# Reading an antibody interface on a PLAT domain-containing protein

Our target was a PLAT domain-containing protein from Ignavibacteriota, possibly a single domain of it. The site combined strands bearing aromatic and polar side chains with a stretch rich in glycine, serine and aspartate.

The target sequence: MSSFGERVQLFWGSIDGSDGTGGSARETDGFLTVTLSGKDESWTYATAKITSSERGGSEVLGQLTWAYSAQQNFMKHISLTVPVKRGESFHVDWSDKREAKWITARLLWTPLLP

The starting antibody Fv: VH: QVQLVQSGAEVKKPGSSVKVSCKASGGDANVRDISWVRQAPGQGLEWMGWINPLFDKLNYAQKFQGRVIITADESSNTAYMELNSLKSEDTAVYYCAKKKYPSVDSPDKELGRGFEIWGQGTMVTVSS VL: DIVLTQTPLSLPVSLGDQASISCRSSQSLLASNGNNRLHWYLQKPGQSPKLLIYKASNRLSGVPDRFSGSGSGTDFTLKISRVEAEDLGVYFCSQETYDPITTFGAGTKLELK

Computed backbone of the complex, before any changes:
Amino acid sequence: MSSFGERVQLFWGSIDGSDGTGGSARETDGFLTVTLSGKDESWTYATAKITSSERGGSEVLGQLTWAYSAQQNFMKHISLTVPVKRGESFHVDWSDKREAKWITARLLWTPLLP
Amino acid sequence: QVQLVQSGAEVKKPGSSVKVSCKASGGDANVRDISWVRQAPGQGLEWMGWINPLFDKLNYAQKFQGRVIITADESSNTAYMELNSLKSEDTAVYYCAKKKYPSVDSPDKELGRGFEIWGQGTMVTVSS
Amino acid sequence: DIVLTQTPLSLPVSLGDQASISCRSSQSLLASNGNNRLHWYLQKPGQSPKLLIYKASNRLSGVPDRFSGSGSGTDFTLKISRVEAEDLGVYFCSQETYDPITTFGAGTKLELK
């Protein structure tokens, strides 16, 4: 019977242009949660794509798109969780239409223990 | 430990084309966010363009627009730069370069650090 | 395009000297998050450029502390407190304020007198 292990924050920082972060091969199965947080300020797009080393590394496991109307000044949060297999490495890449200086990304790892 | 390894030197005639390859290897290597930079003998560095195949994005420096074609193949971890209608002033060393992804397993996770990883360079000589 | 002007273009030194290299931008490089995406590279003969300083003042891991960067907005400086033989070569500043678009300064050759 599988159970969840202790949750780990892997990354928390501002998105700074077209960039990314990644993790080495996971020691367990688990879940990667990616959260984008920021202010709703002018027309801005930010897309996060999650890939893993499986299937040549080019297959997108999940995608999260931040898009706004410039009508409001609220803090907004959007997130996505994807499974990652033991032995897979992963990448989370960001791209935006404008410099996304008000958006932070948080990566959270939830291991699944055998 | 990510490395960029480029194809070998080429000698070309004016009016022809050259295609330089840049293979990423080691660690969690990829060909996302690859820039091409050239350097004529005794001259400075000149950014030519950039590709991110994950997002289907390209950007070319205005000087090279219409003559340069940058592509990437994620399945082979290889990026390519093709320069057409070569002239003698295109004689240069051509580099591929990328940023190093911060690792979640490392204490240093700062983004936006410029080109930390460079290929060895490919000399392209255009002689009449 | 954002133009970077480096001065001097050539900087003759004796070993042990302090060296100072200027990079001036045609427009402000200061982003709203407080960062200047201005970087410094060293290129030795026959080698690829090597990143030394990122975001104006941050030394890359493994870069000796005799290197320091400073400045904000339009005026930036790279200093070497005690020049060693391994520091000789051409120094470039670069900027990527509108990532991925990048421009480079013309370079400053640090050479022995």

Nothing here was measured: the structures were predicted, and every binding outcome was inferred from them. Numbering runs sequentially along each chain. I will label antibody residues heavy or light; all others belong to the target.

In the starting model, heavy F55 lay across target T47, K49 and D93 through S95, while heavy R32 paired with D93. The heavy CDR3 loop followed the target's glycine-rich stretch, and the light chain met D16 through S18. Each new design was built from the best design so far and compared with it.

## 1. Heavy F115→L / light N35→S / light P100→D

With these changes, predicted binding was stronger. Heavy position 115 and light position 100 had no stable target contact before or after, and light S35 only grazed D16, as the asparagine had.

Elsewhere, heavy K99 gained a hydrogen bond to the S18 backbone, and heavy D33 no longer sat close to the similarly charged D19. The benefit may therefore have been indirect, though no single change could be credited. All three were carried forward.

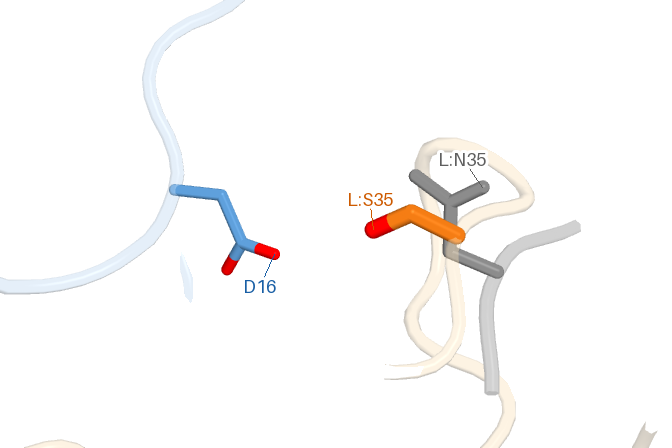
Light N35→S is shown beside target D16, with the old side chain gray, the new one orange and the target blue. Only one of the repeated predictions is pictured each time, with dashes for its possible hydrogen bonds; the text follows the consensus of the predictions, so the two can differ.

## 2. Heavy S103→T / heavy G112→L / light R37→P

The modelled interaction got much weaker. Light R37 had formed a salt bridge with D19 and a hydrogen bond to the D16 backbone; proline offered neither. Heavy G112 had bonded to D19 through its backbone, whereas leucine leaned on G17 and S18. Heavy T103 stayed marginal, and the antibody shifted. Losing polar partners for this acidic loop plausibly did the harm.

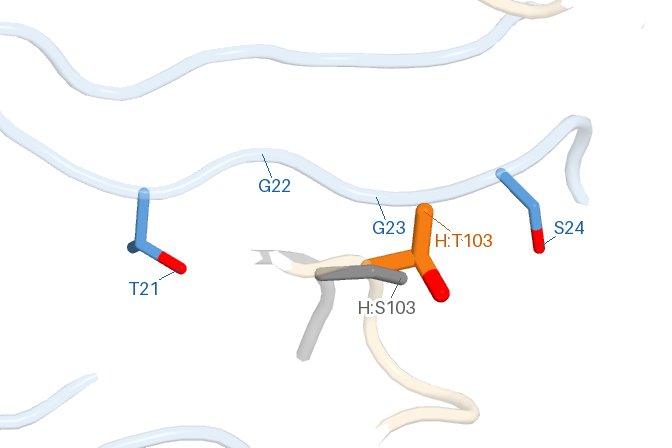
Heavy S103→T is shown with target T21 through S24.

## 3. Heavy P102→V / heavy E110→T / light N33→D

This set was predicted to be tolerated, with binding about unchanged, and was not kept. Heavy V102 preserved proline's backbone bond to G22 but lost the one to T21. Heavy position 110 made no lasting contact either way. Light D33 gave up the asparagine's hydrogen bonds to S14 and D16, perhaps offset by gains elsewhere, including a bond from heavy D28 to H91.

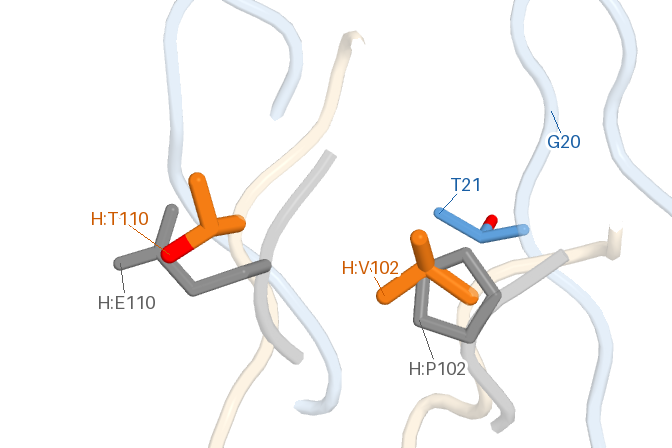
Heavy P102→V / heavy E110→T are shown with target G20 and T21.

## 4. Heavy L54→Y / heavy F55→G / light S32→Y

Predicted binding was far weaker. The antibody could not be placed reliably, so we can reason only from the old contacts. Heavy L54 had rested on K49 and D93, heavy F55 had covered the strand surface around them, and light S32 had touched K101. Glycine removed a broad aromatic contact, a likely cost, though either new tyrosine may have contributed.

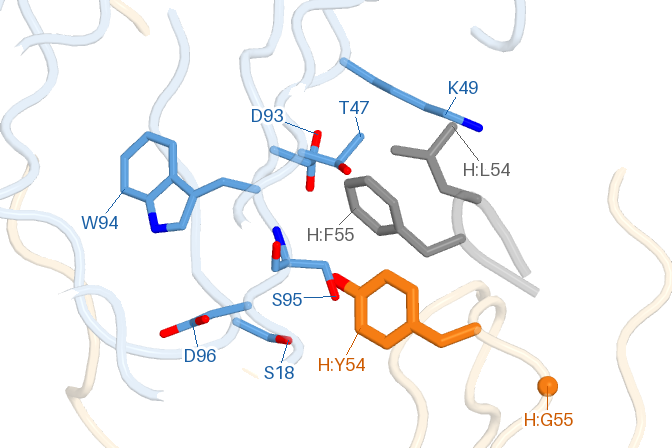
Heavy L54→Y / heavy F55→G are overlaid on the earlier pose, near target T47, K49 and D93 through D96.

## 5. Heavy F55→W / heavy K109→L / light D99→Y

These changes were predicted to be severely damaging. Heavy W55 retained the phenylalanine's partners and added A48. Heavy L109 lay against F11 but lacked lysine's hydrogen bond to the L10 backbone. Light D99 had bonded to both the backbone and side chain of S18; tyrosine turned to S95 and K97 instead. The added packing apparently could not make up for the lost polar contacts.

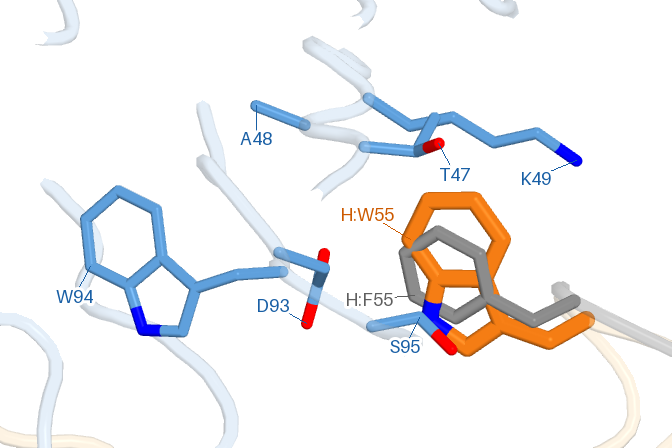
Heavy F55→W is shown with target T47 through K49 and D93 through S95.

## 6. Heavy D28→E / heavy P102→R / heavy S103→G

Here the modelled interaction got weaker. The longer heavy E28 reached S89 and H91 with hydrogen bonds, where aspartate had hardly made contact. But heavy R102 lost proline's backbone bonds to T21 and G22, heavy G103 remained peripheral, and the antibody moved. A long charged residue beside a flexible glycine may have unsettled the loop's backbone pairing.

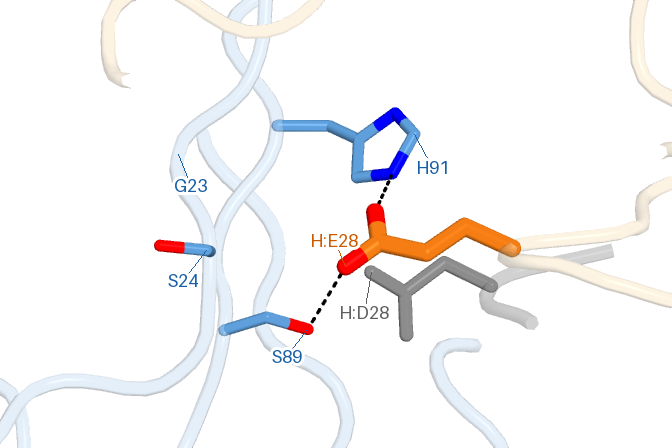
Heavy D28→E is shown with target G23, S24, S89 and H91.

## 7. Heavy F55→A / heavy Y101→L / heavy L111→V

Predicted binding became much weaker, and no trustworthy pose emerged. Consider what had been there: heavy F55 on the strands, heavy Y101 against D19, G20 and H91, and heavy L111 against F11, D19 and W94. Shrinking all three probably removed too much complementary surface at once.

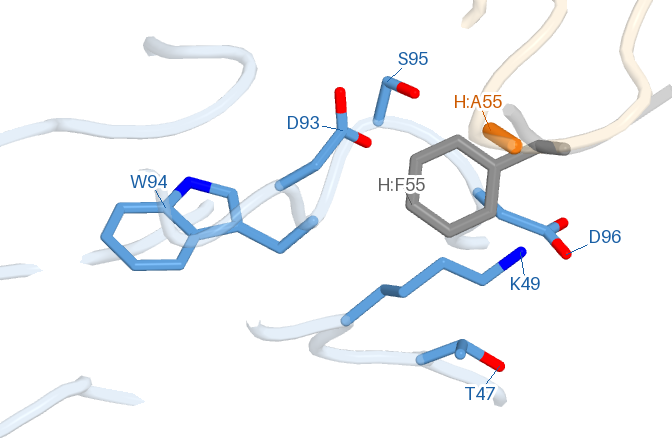
Heavy F55→A is shown with target T47, K49 and D93 through D96.

## 8. Heavy L54→W / heavy F55→Y / light D99→N

This combination was predicted to be highly damaging. Its placement was too uncertain to reveal new contacts. Tryptophan and tyrosine added bulk where heavy L54 and heavy F55 had fitted against K49 and D93, and asparagine removed the charge from a light-chain partner of S18. Crowding and poorer hydrogen bonding were both possible causes.

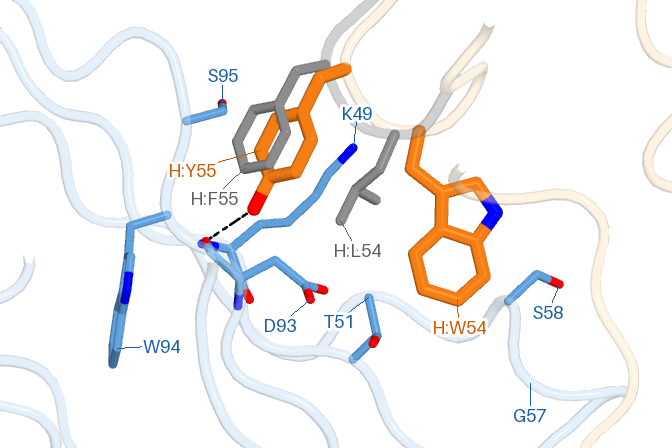
Heavy L54→W / heavy F55→Y are shown near target K49, T51 and D93 through S95.

## 9. Heavy R32→L / heavy K99→I / heavy S103→L

The modelled interaction got far weaker, leaving no dependable pose. Heavy R32 had linked T51, the G57 backbone and the D93 carboxylate. Heavy K99 had bonded to the S18 backbone, while heavy S103 only brushed the target. Hydrocarbon side chains cannot supply such bonds, which probably mattered on so polar a surface.

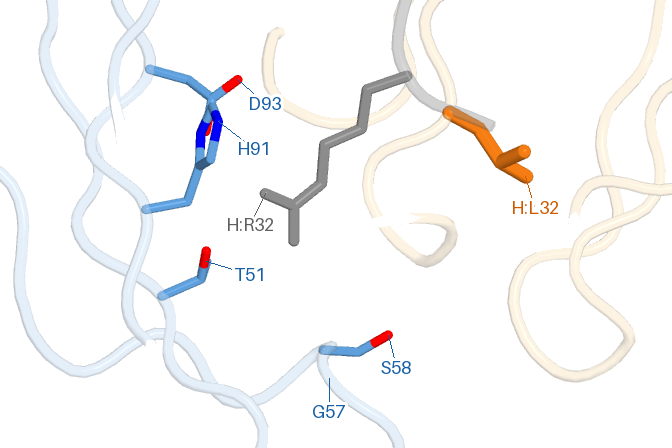
Heavy R32→L is overlaid on the earlier pose, with target T51, G57, S58, H91 and D93.

## 10. Heavy R32→K / heavy Y101→Q / heavy L111→A

For this design, predicted binding was weaker. Heavy K32 kept the D93 salt bridge but lost arginine's bonds to T51 and G57, so matching the charge preserved only part of the network. Heavy Q101 bonded to H91 but left D19 and G20, and heavy A111 no longer reached F11 or W94. The pose also shifted, and heavy P102 lost its backbone bonds. Any of these losses could have contributed.

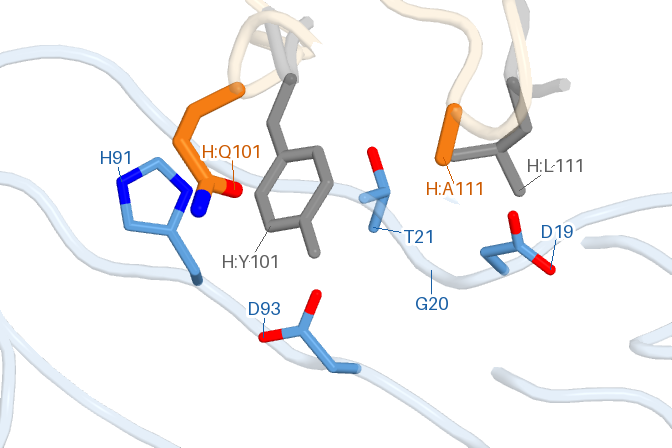
Heavy Y101→Q / heavy L111→A are shown with target D19 through T21, H91 and D93, the old binder overlaid on the new pose.

## 11. Heavy S103→D / heavy D105→L / light A31→D

Together these were predicted to be very damaging. Heavy D103 gained a hydrogen bond to S24, but heavy L105 merely rested against S24 and R26, where aspartate had supplied hydrogen bonds and a salt bridge. Light D31 put a negative charge beside D16, and heavy V104 lost its backbone bond to G22. Poorer charge matching was a plausible explanation.

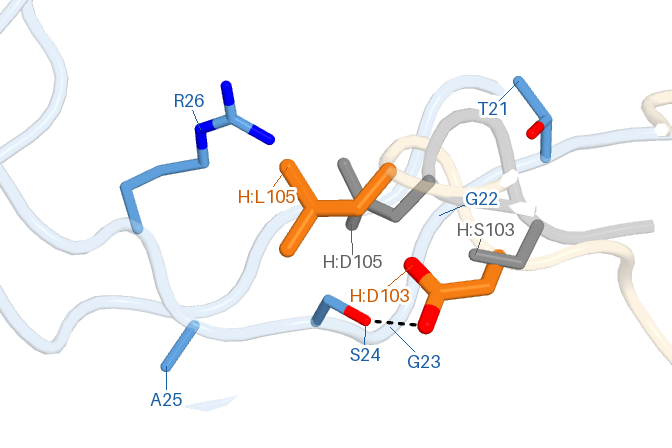
Heavy S103→D / heavy D105→L are shown with target T21 through R26.

## 12. Heavy D33→G / heavy P102→V / light Y98→S

The modelled interaction got stronger. Light S98 bonded to the backbone of target R98, where tyrosine had made no lasting contact. Heavy V102 made backbone bonds with G20 and G22, in place of proline's with T21 and G22. Heavy position 33 had no stable contact either way, though removing its charge may have suited the acidic loop.

Remember that the same valine appeared in design 3 without a net gain, so we cannot credit it alone. All three changes were carried forward.

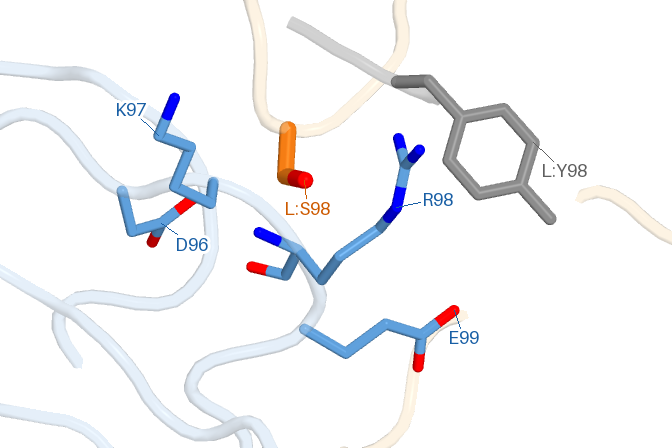
Light Y98→S is shown with target D96 through E99.

## 13. Heavy Y101→W / heavy V102→I / heavy S103→D

Predicted binding was weaker than for the best design so far. Heavy Y101 had hydrogen-bonded to D93; tryptophan lost that contact and bonded to the T21 backbone. Heavy I102 traded the G20 backbone bond for one to T21. Heavy D103 gained a bond to S24 while heavy D105 lost one, suggesting that the aspartates competed for a partner.

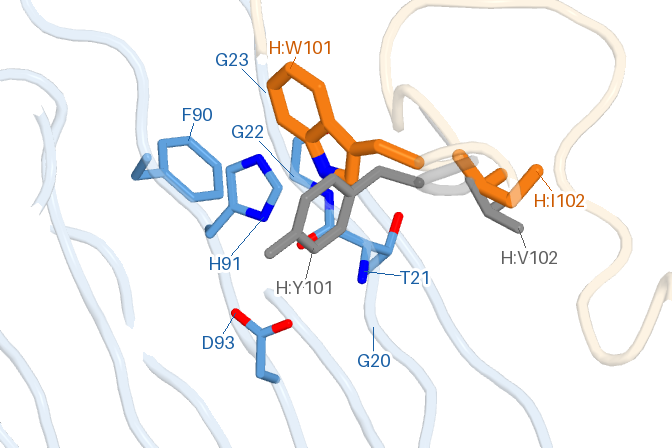
Heavy Y101→W / heavy V102→I are shown with target G20 through G23, F90, H91 and D93.

## 14. Heavy L54→E / heavy F55→Y / heavy Y101→H

The changes were predicted to be strongly damaging, and the complex could not be modelled with confidence. In the earlier pose, heavy E54 would have brought a negative charge near D93, heavy Y55 would have needed room for its hydroxyl, and the shorter heavy H101 might have missed D93. These remained inferences from the old contacts.

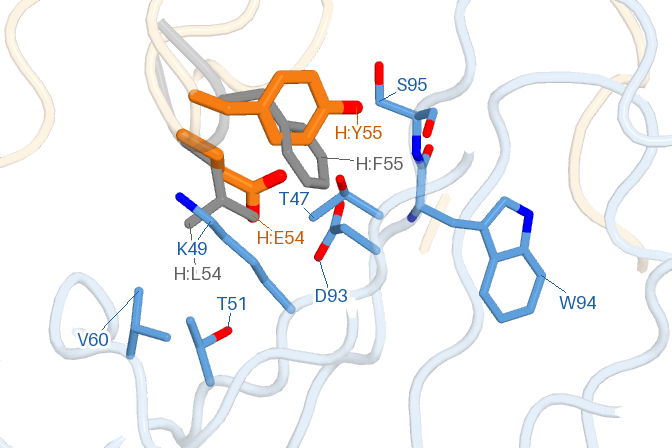
Heavy L54→E / heavy F55→Y are overlaid on the earlier pose, near target T47, K49 and D93 through S95.

## What the target asked of a binder

Design 12 was the best overall, with predicted binding far stronger than at the start. It carried heavy D33→G / heavy P102→V / heavy F115→L and light N35→S / light Y98→S / light P100→D.

Its sequence: VH: QVQLVQSGAEVKKPGSSVKVSCKASGGDANVRGISWVRQAPGQGLEWMGWINPLFDKLNYAQKFQGRVIITADESSNTAYMELNSLKSEDTAVYYCAKKKYVSVDSPDKELGRGLEIWGQGTMVTVSS VL: DIVLTQTPLSLPVSLGDQASISCRSSQSLLASNGSNRLHWYLQKPGQSPKLLIYKASNRLSGVPDRFSGSGSGTDFTLKISRVEAEDLGVYFCSQETSDDITTFGAGTKLELK

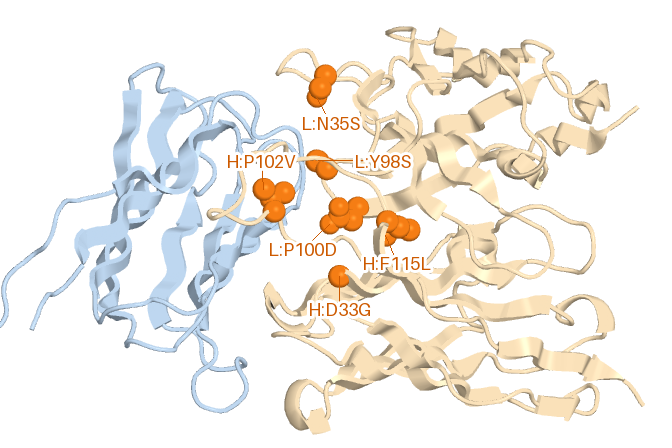
The whole final complex is shown with the target pale blue, the binder pale orange and the side chains that differ from the start as orange spheres.

Because changes always came in groups, the lessons for single positions are tentative. On the strands, the predictions favored leucine at heavy 54 and phenylalanine at heavy 55, with arginine at heavy 32 and tyrosine at heavy 101 engaging D93. They also favored leucine at heavy 111, long enough to reach F11 and W94.

Along the glycine-rich stretch, they favored backbone pairing through heavy V104 and a valine or proline at heavy 102. Around it, they favored matched charges: heavy D105 with target R26, light R37 with the acidic D16 to D19 loop, and light D99 with target R98, whose backbone also accepted the small, polar light S98.

What the predictions counseled against were combinations that resized the heavy 54 and 55 pair, replaced heavy Y101, swapped charged anchors for hydrophobic residues, or set a negative charge beside the target's aspartates. The predicted gains came with the main anchors left in place and the residues around them adjusted.